Binder variants against PTS system cellobiose-specific transporter subunit IIA

Target sequence: MNEKIFEISFGIIGHAGDAKSTAHEALAEAKEGNFEKARELLKEASETLNKAHRFQTELIQAEASGEKTEMGVVLVHSQDHLMTTMNFLQLAKEFVDMYEFIFKKIG

Starting minibinder, 75 residues: SNPYLDPLRMVPSREDKLALLENVRRESDGNDRMFEEVRREAGGELSDEVYNTVKRAINRIYDAVAEAKEVVRRQ

The predicted pose of the binder on its target:
Amino acid sequence: MNEKIFEISFGIIGHAGDAKSTAHEALAEAKEGNFEKARELLKEASETLNKAHRFQTELIQAEASGEKTEMGVVLVHSQDHLMTTMNFLQLAKEFVDMYEFIFKKIG
Amino acid sequence: SNPYLDPLRMVPSREDKLALLENVRRESDGNDRMFEEVRREAGGELSDEVYNTVKRAINRIYDAVAEAKEVVRRQ
């Protein structure tokens, strides 16, 4: 009964974590002036985050069938990862723009 | 609408919902500190337009978290 919700929750944790790691790599590239690479990595991070959103849809469907309550810690952790990763990716896009502006100004 | 309400649906307790929203707020504090550090290092080279764009993005997150907390508290 709860094995499917564990699989979905770990899918969210894995993909959201990968997206966040990739976004951090993008910021590191932007700090080095590699803005094309940074934006390529942000696109990759966005695609990875979309995988986590698809697992979120499955989680909602599984919850409707009454399966969610027995995995509280793992479920909570998965939602934490999703929320914080979505937040960070949104800001990472703004930070790359900021680094590019600074780089072009300084030269 | 508010991007945190759907993920919070999956969280069974009000206390856990509020704790997750606080985690988002705390992470946003870290991002704000990172931005201010970059701003200081850039000196006067960061235009008002770029500064305001980043600050608006950070503030939208704070506002969304506060709104979501209010919704959760009314449940």
């Amino acid at each position: 009964m709860n094995e499917k919700i564990f699989e979905i929750s770990f899918g969210i944790i894995g993909h959201a974590g990968d997206a966040k790691s990739t976004a951090h790599e993008a910021l590191a590239e932007a700090k080095e002036g590699n803005f094309e690479k940074a934006r390529e990595l942000l696109k990759e991070a966005s695609e990875t985050l979309n995988k986590a959103h698809r697992f979120q849809t499955e989680l909602i469907q599984a919850e409707a069938s009454g399966e969610k309550t027995e995995m509280g810690v793992v479920l909570v952790h998965s939602q934490d990862h999703l929320m914080t990763t979505m937040n960070f990716l949104q800001l990472a896009k703004e930070f790359v723009d900021m680094y590019e502006f600074i780089f072009k100004k300084i030269g | 609408s508010n991007p945190y309400l759907d993920p919070l649906r999956m969280v069974p307790s009000r206390e856990d919902k509020l704790a997750l929203l606080e985690n988002v707020r705390r992470e946003s504090d870290g991002n704000d500190r990172m931005f201010e550090e970059v701003r200081r290092e850039a000196g006067g080279e960061l235009s008002d337009e770029v500064y305001n764009t980043v600050k608006r993005a950070i503030n939208r997150i704070y506002d969304a978290v506060a709104e979501a907390k209010e919704v959760v508290r009314r449940q």

The site is a helical surface of the IIA subunit, covered by the binder's three helices. Binder helix 1 lies against target Leu59, Ile60, Gln79 and Met83. Helix 2 runs from target Val76 past Leu91 and Phe95 to Ile102, and helix 3 returns from target Phe101 toward Asn87.

All structures and outcomes here are computed rather than measured, with shifts in binding reflecting how a structure prediction model scores each variant's interface. Each design makes one change to the baseline, the best binder so far.

1. Binder Val11 to Asp changes a residue in the loop after helix 1 that rests against target Gln79. The design ranks far worse than the start, and the model cannot place it on the target with confidence. A carboxylate may be costly here because it must shed water to occupy the place of a small nonpolar group. The start remains the baseline.

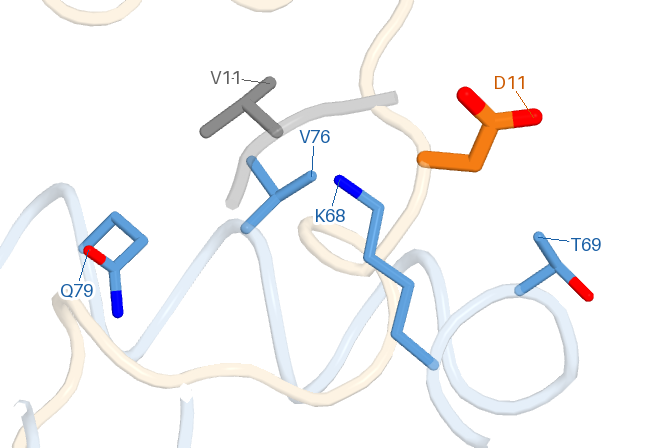
Binder Val11 (gray) to Asp (orange), laid onto the earlier design's pose, with target Lys68, Thr69, Val76 and Gln79 in blue. In every panel, a dashed line is a polar contact in that particular model; the text goes by what most predictions agree on, which may be fewer bonds.

2. Binder Met10 to Ser shortens a helix 1 side chain that spans target Leu59, Ile60, Glu63, Leu75 and Gln79. Predicted binding is about the same, and the change is not kept. Serine retains only target Leu59, while binder Asn23 gains a hydrogen bond to target Asp80. Either the methionine contributes less than its reach suggests, or the new bond offsets the loss.

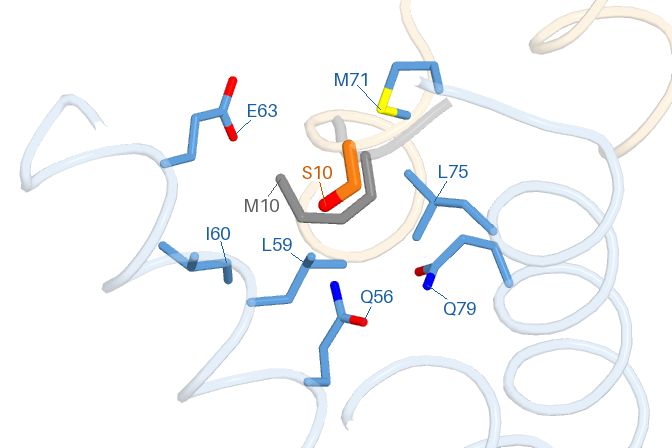
Binder Met10 to Ser, with target Leu59, Ile60, Glu63, Leu75 and Gln79.

3. Binder Asp6 to Glu lengthens an acidic side chain in helix 1 that only grazes target Gln56. The modelled interface improves, and Glu6 enters the baseline. It lies against target Ile60, and binder Asn23 gains a hydrogen bond to target Asp80. The extra methylene probably lets the side chain reach the isoleucine while leaving its charge exposed to water.

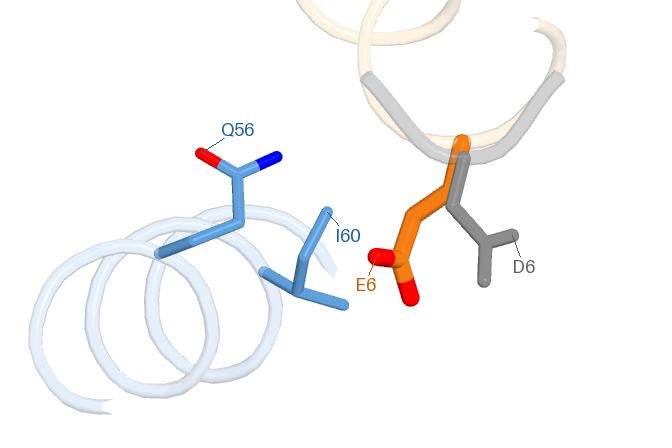
Binder Asp6 to Glu, beside target Gln56 and Ile60.

4. Binder Val50 to Trp puts a large aromatic group in helix 3, where valine meets target Met98 and Phe101. The result is far inferior by the score, so valine stays. Tryptophan keeps both partners and adds target Asp97, but binder Ser47 loses target Phe101, and distant binder Tyr4 loses its packing and hydrogen bond with target Asn87. New contacts appear along helix 2, including a hydrogen bond from binder Ser28 to that asparagine. Such widespread effects suggest that the ring shifts how the whole binder sits.

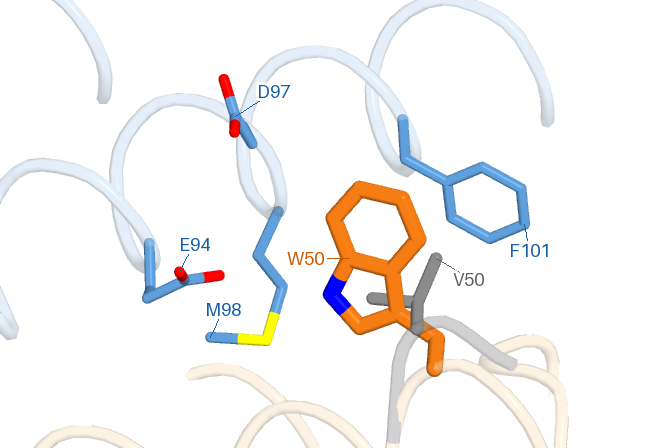
Binder Val50 to Trp, with target Glu94, Asp97, Met98 and Phe101.

5. Binder Pro3 to Met alters the N-terminal loop, where proline sits against target Met86. The predicted effect is negative, and the baseline keeps proline. Methionine makes only glancing contact with target Met86, Asn87 and Gln90. Its long, flexible chain may fail to settle here, though the contacts offer little further explanation.

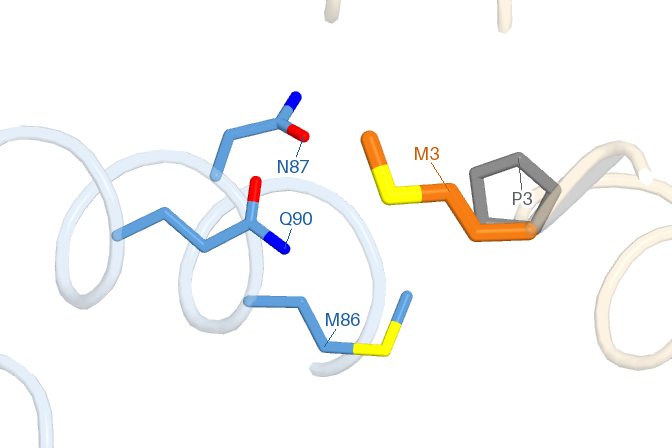
Binder Pro3 to Met, near target Met86, Asn87 and Gln90.

6. Binder Glu27 to Ser replaces a helix 2 residue that forms a salt bridge with target Lys20 and touches target Thr84. Predicted binding is weaker, so glutamate remains. Serine still meets the threonine, but it is short and uncharged, and the missing salt bridge is the likely cost.

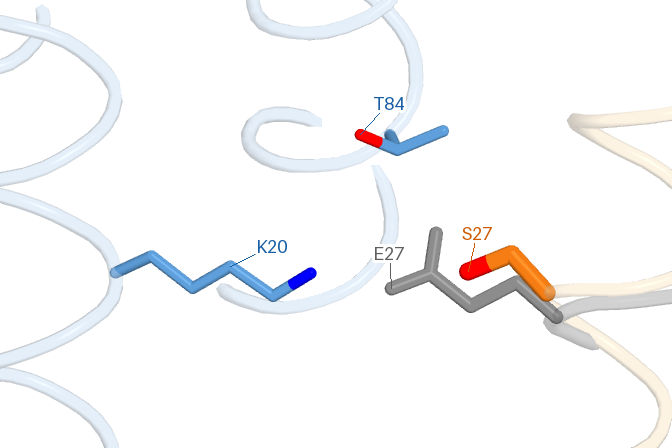
Binder Glu27 to Ser, with target Lys20 and Thr84.

7. Binder Arg9 to Trp exchanges a helix 1 residue that forms a salt bridge with target Glu63. This design ranks far worse and is set aside. No reliable bound arrangement emerges, so the tryptophan's contacts are unknown. Loss of the charge pair and the bulk of a rigid ring could both contribute.

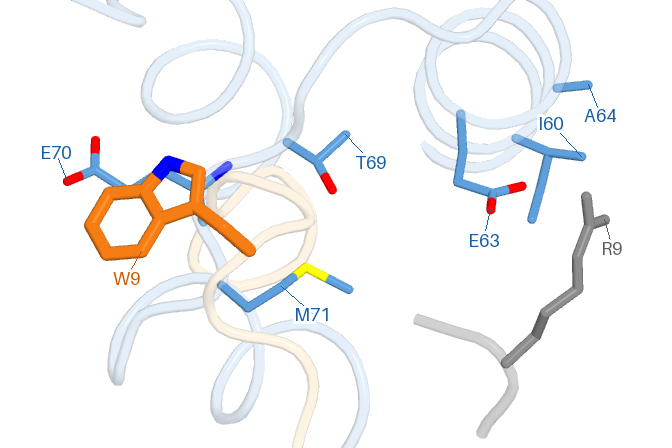
Binder Arg9 to Trp, laid onto the earlier design's pose, with target Ile60, Glu63, Ala64 and Met71.

8. Binder Phe35 to Leu trims a helix 2 side chain that contacts target Phe95 and Met98. Predicted binding is much stronger, and Leu35 joins Glu6 in the baseline. Leucine holds the same partners. Nearby, binder Val54 gains target Glu94 and Met98, while binder Leu46 loses target Phe101. The smaller hydrophobic group plausibly leaves room for the middle of helix 3 to settle against the target.

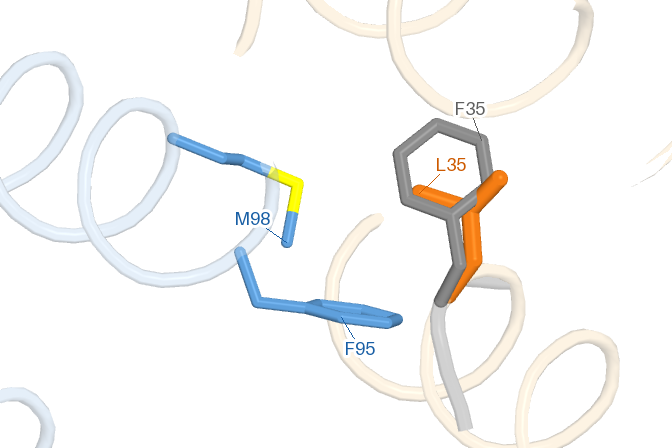
Binder Phe35 to Leu, beside target Phe95 and Met98.

9. Binder Pro7 to Leu changes a compact helix 1 residue lying against target Gln79 and Met83. The modelled interface deteriorates, and proline is retained. Leucine keeps target Met83 and reaches target Gln56 and Leu82, but gives up Gln79. Proline may fit this spot more closely, or its constrained backbone may help shape the beginning of the helix.

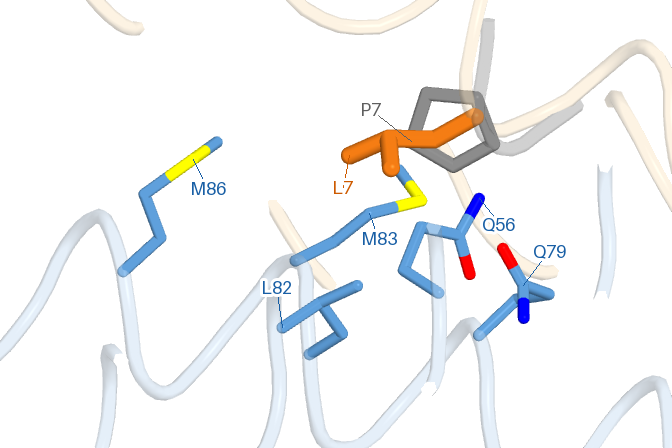
Binder Pro7 to Leu, with target Gln56, Gln79, Leu82 and Met83.

10. Binder Val11 to Phe enlarges the loop residue that touches target Gln79. The design is inferior by the score and is not carried forward. The ring keeps that contact and adds target Met71 and Val76, while binder Leu20 loses its hold on the same Val76. Phenylalanine seems to compete with a neighbour for space. Taken with the aspartate variant, this suggests a position suited to a small nonpolar side chain.

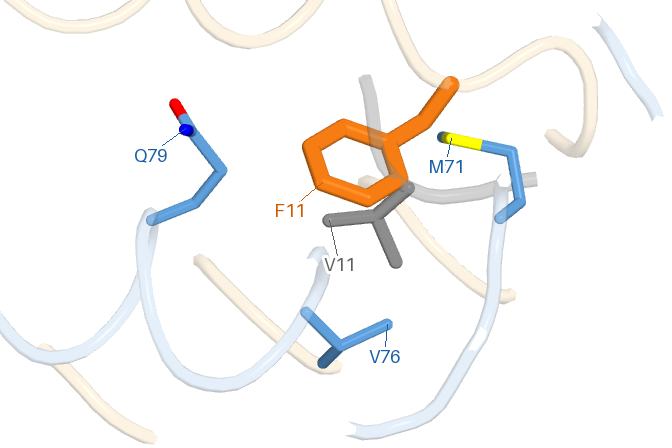
Binder Val11 to Phe, with target Met71, Val76 and Gln79.

11. Binder Met10 to Lys introduces a positive charge in helix 1, where methionine now contacts target Leu59, Glu63 and Gln79. The predicted effect is strongly negative, and methionine stays. Lysine lies along target Gln56, Leu59, Ile60 and Gln79, but binder Glu6 loses target Ile60 and binder Arg9 loses its salt bridge to target Glu63. Since serine is tolerated in an earlier baseline, the likely problem is a long, charged side chain disturbing its neighbours, more than the absence of methionine.

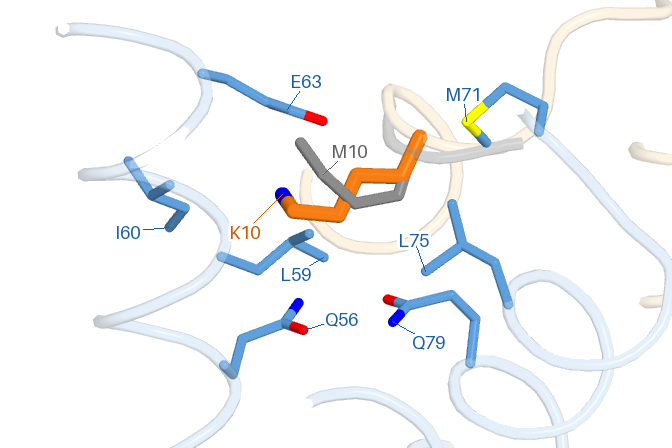
Binder Met10 to Lys, with target Gln56, Leu59, Ile60, Glu63 and Gln79.

12. Binder Asn31 to Phe swaps a polar helix 2 residue, in contact with target Leu91, for an aromatic one. The design ranks better, so the baseline now carries Glu6, Phe31 and Leu35. The ring sits among target Leu27, Phe88, Leu91 and Phe95. Binder Leu21 gains target Met83, and target Asn87 trades its contacts with binder Tyr4 for packing with binder Val24 and a hydrogen bond to binder Glu27. The gain probably comes from covering a hydrophobic patch that asparagine only partly reaches.

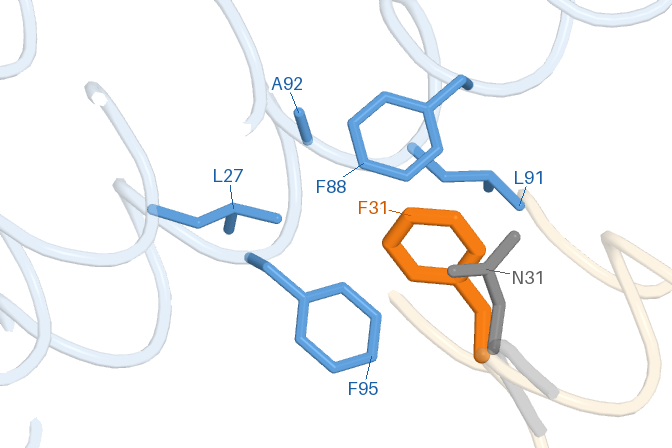
Binder Asn31 to Phe, with target Leu27, Phe88, Leu91 and Phe95.

13. Binder Ile61 to Thr places a smaller, more polar residue in helix 3, where isoleucine meets target Asn87, Gln90 and Leu91. The ranking hardly moves, and the baseline stands. Threonine keeps target Asn87 and Leu91, and binder Ile58 switches from target Leu91 to Phe95. Binder Tyr4 and Val24 pick up target Met86 and Thr84, respectively. These small gains and losses may cancel.

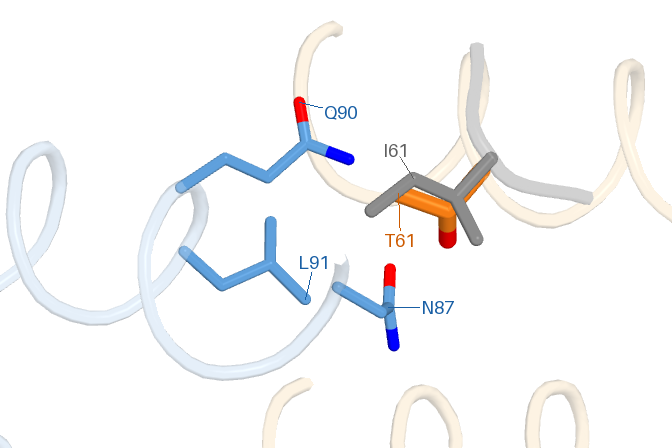
Binder Ile61 to Thr, beside target Asn87, Gln90 and Leu91.

14. Binder Pro3 to Leu changes the N-terminal loop residue, which in this baseline only brushes target Met86. The predicted effect is neutral, and the change is not adopted. Leucine touches the methionine just as lightly, while binder Glu45 gains target Ile106 and binder Ile61 loses target Gln90. Proline itself thus appears dispensable in this baseline. The contacts do not settle why methionine fares worse in the earlier one.

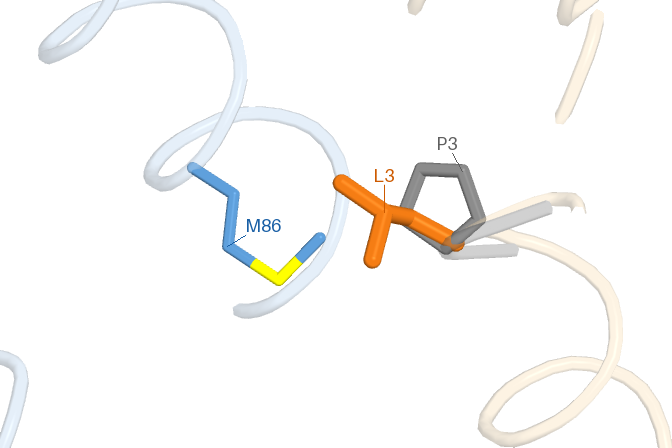
Binder Pro3 to Leu, near target Met86.

15. Binder Leu8 to Trp enlarges a helix 1 side chain that rests on target Met83. Predicted binding is far weaker, and leucine stays. The model gives no dependable placement for this variant. Binder Pro7, Leu20 and Val24 also gather around that methionine, so there may be too little room for an indole ring.

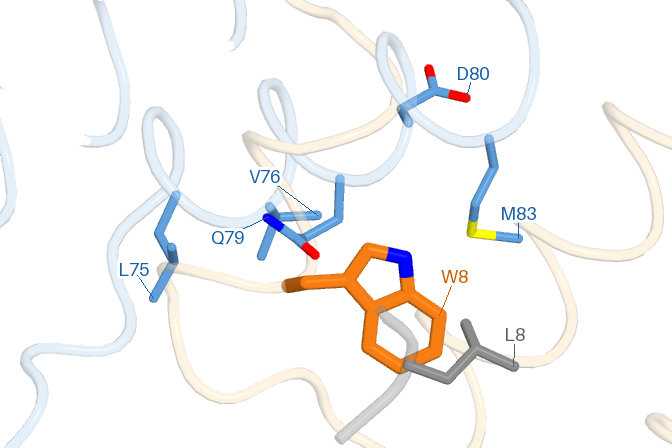
Binder Leu8 to Trp, laid onto the earlier design's pose, with target Val76, Gln79, Asp80 and Met83.

16. Binder Val54 to Lys adds a charge in helix 3, where valine contacts target Glu94, Phe95 and Met98. The design is about level with the baseline by the score, so valine is kept. Lysine forms a salt bridge with target Glu94 and a hydrogen bond to its backbone, keeping Met98 but leaving Phe95. Other contacts shift: binder Ile58 gains target Phe95, for example, while binder Val50 loses target Met98. The polar bonds may only repay the cost of lost packing and of partly burying a charge.

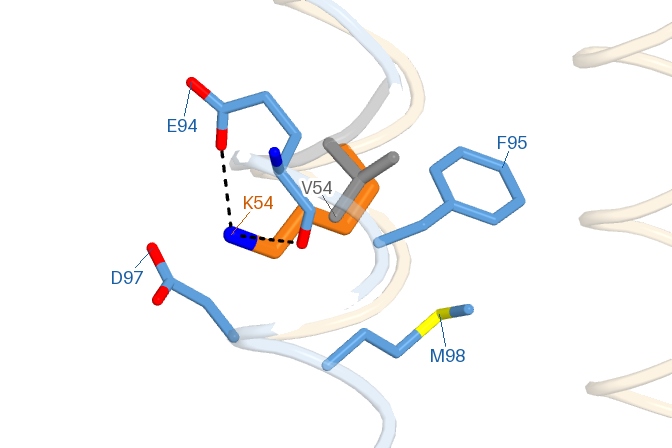
Binder Val54 to Lys, with target Glu94, Phe95, Asp97 and Met98.

17. Binder Glu6 to Phe puts an aromatic ring in helix 1, where glutamate lies against target Ile60. The design ranks far worse, leaving the baseline as it is. Its position on the target is too uncertain to read contacts from. Both acidic residues give a defined complex, which suggests that this position suits a water-facing charge better than a bulky nonpolar group.

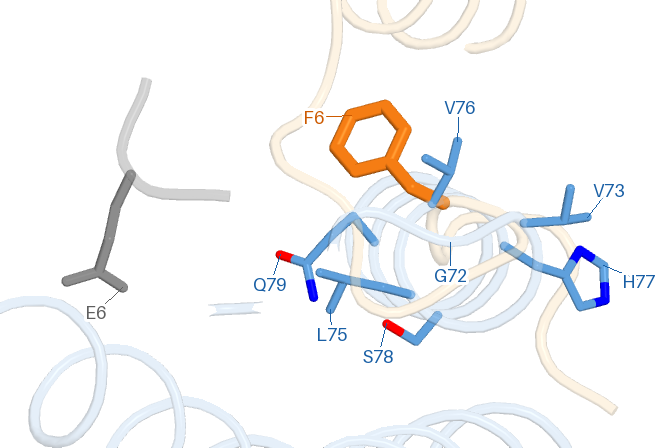
Binder Glu6 to Phe, laid onto the earlier design's pose, with target Val73, Leu75, Val76, His77 and Gln79.

The best design overall is design 12, which combines Asp6 to Glu, Phe35 to Leu and Asn31 to Phe. It ranks far better than the start, and its interface is predicted with confidence.

Final sequence: SNPYLEPLRMVPSREDKLALLENVRRESDGFDRMLEEVRREAGGELSDEVYNTVKRAINRIYDAVAEAKEVVRRQ

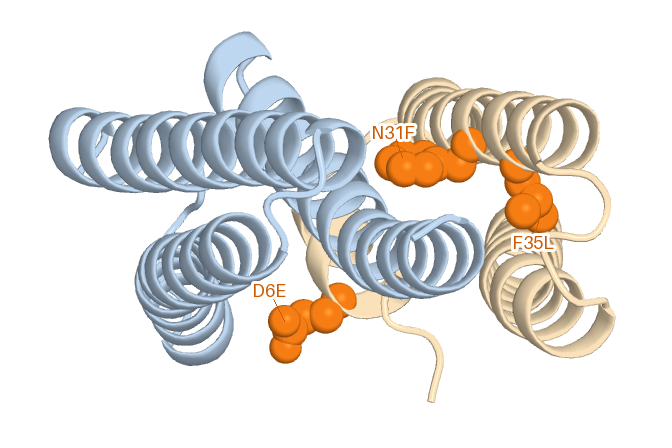
The whole final complex, with the target in pale blue, the binder in pale orange and the side chains that differ from the start as orange spheres.

The predictions favor a binder that covers the target's hydrophobic surface around Phe88, Leu91, Phe95 and Met98 with carefully sized side chains. On the binder, that means an aromatic ring at 31, leucine in preference to phenylalanine at 35, and valine in preference to tryptophan at 50. Around target Gln79 and Met83, they favor the compact nonpolar set of binder Pro7, Leu8 and Val11. Binder Leu20 and Val24 also contact this region, though neither is varied here.

Among charged binder residues, the predictions favor Arg9 paired with target Glu63, Glu27 paired with target Lys20, and Glu6 reaching target Ile60. Binder positions 3, 10, 54 and 61 accept leucine, serine, lysine and threonine, respectively, as single changes with little predicted effect. The main things to avoid are large aromatic groups at binder positions 6, 8, 9, 11 and 50, aspartate at 11 and lysine at 10. Extra contacts alone are a poor guide, since a side chain that touches more of the target can still weaken predicted binding when its neighbours lose their hold.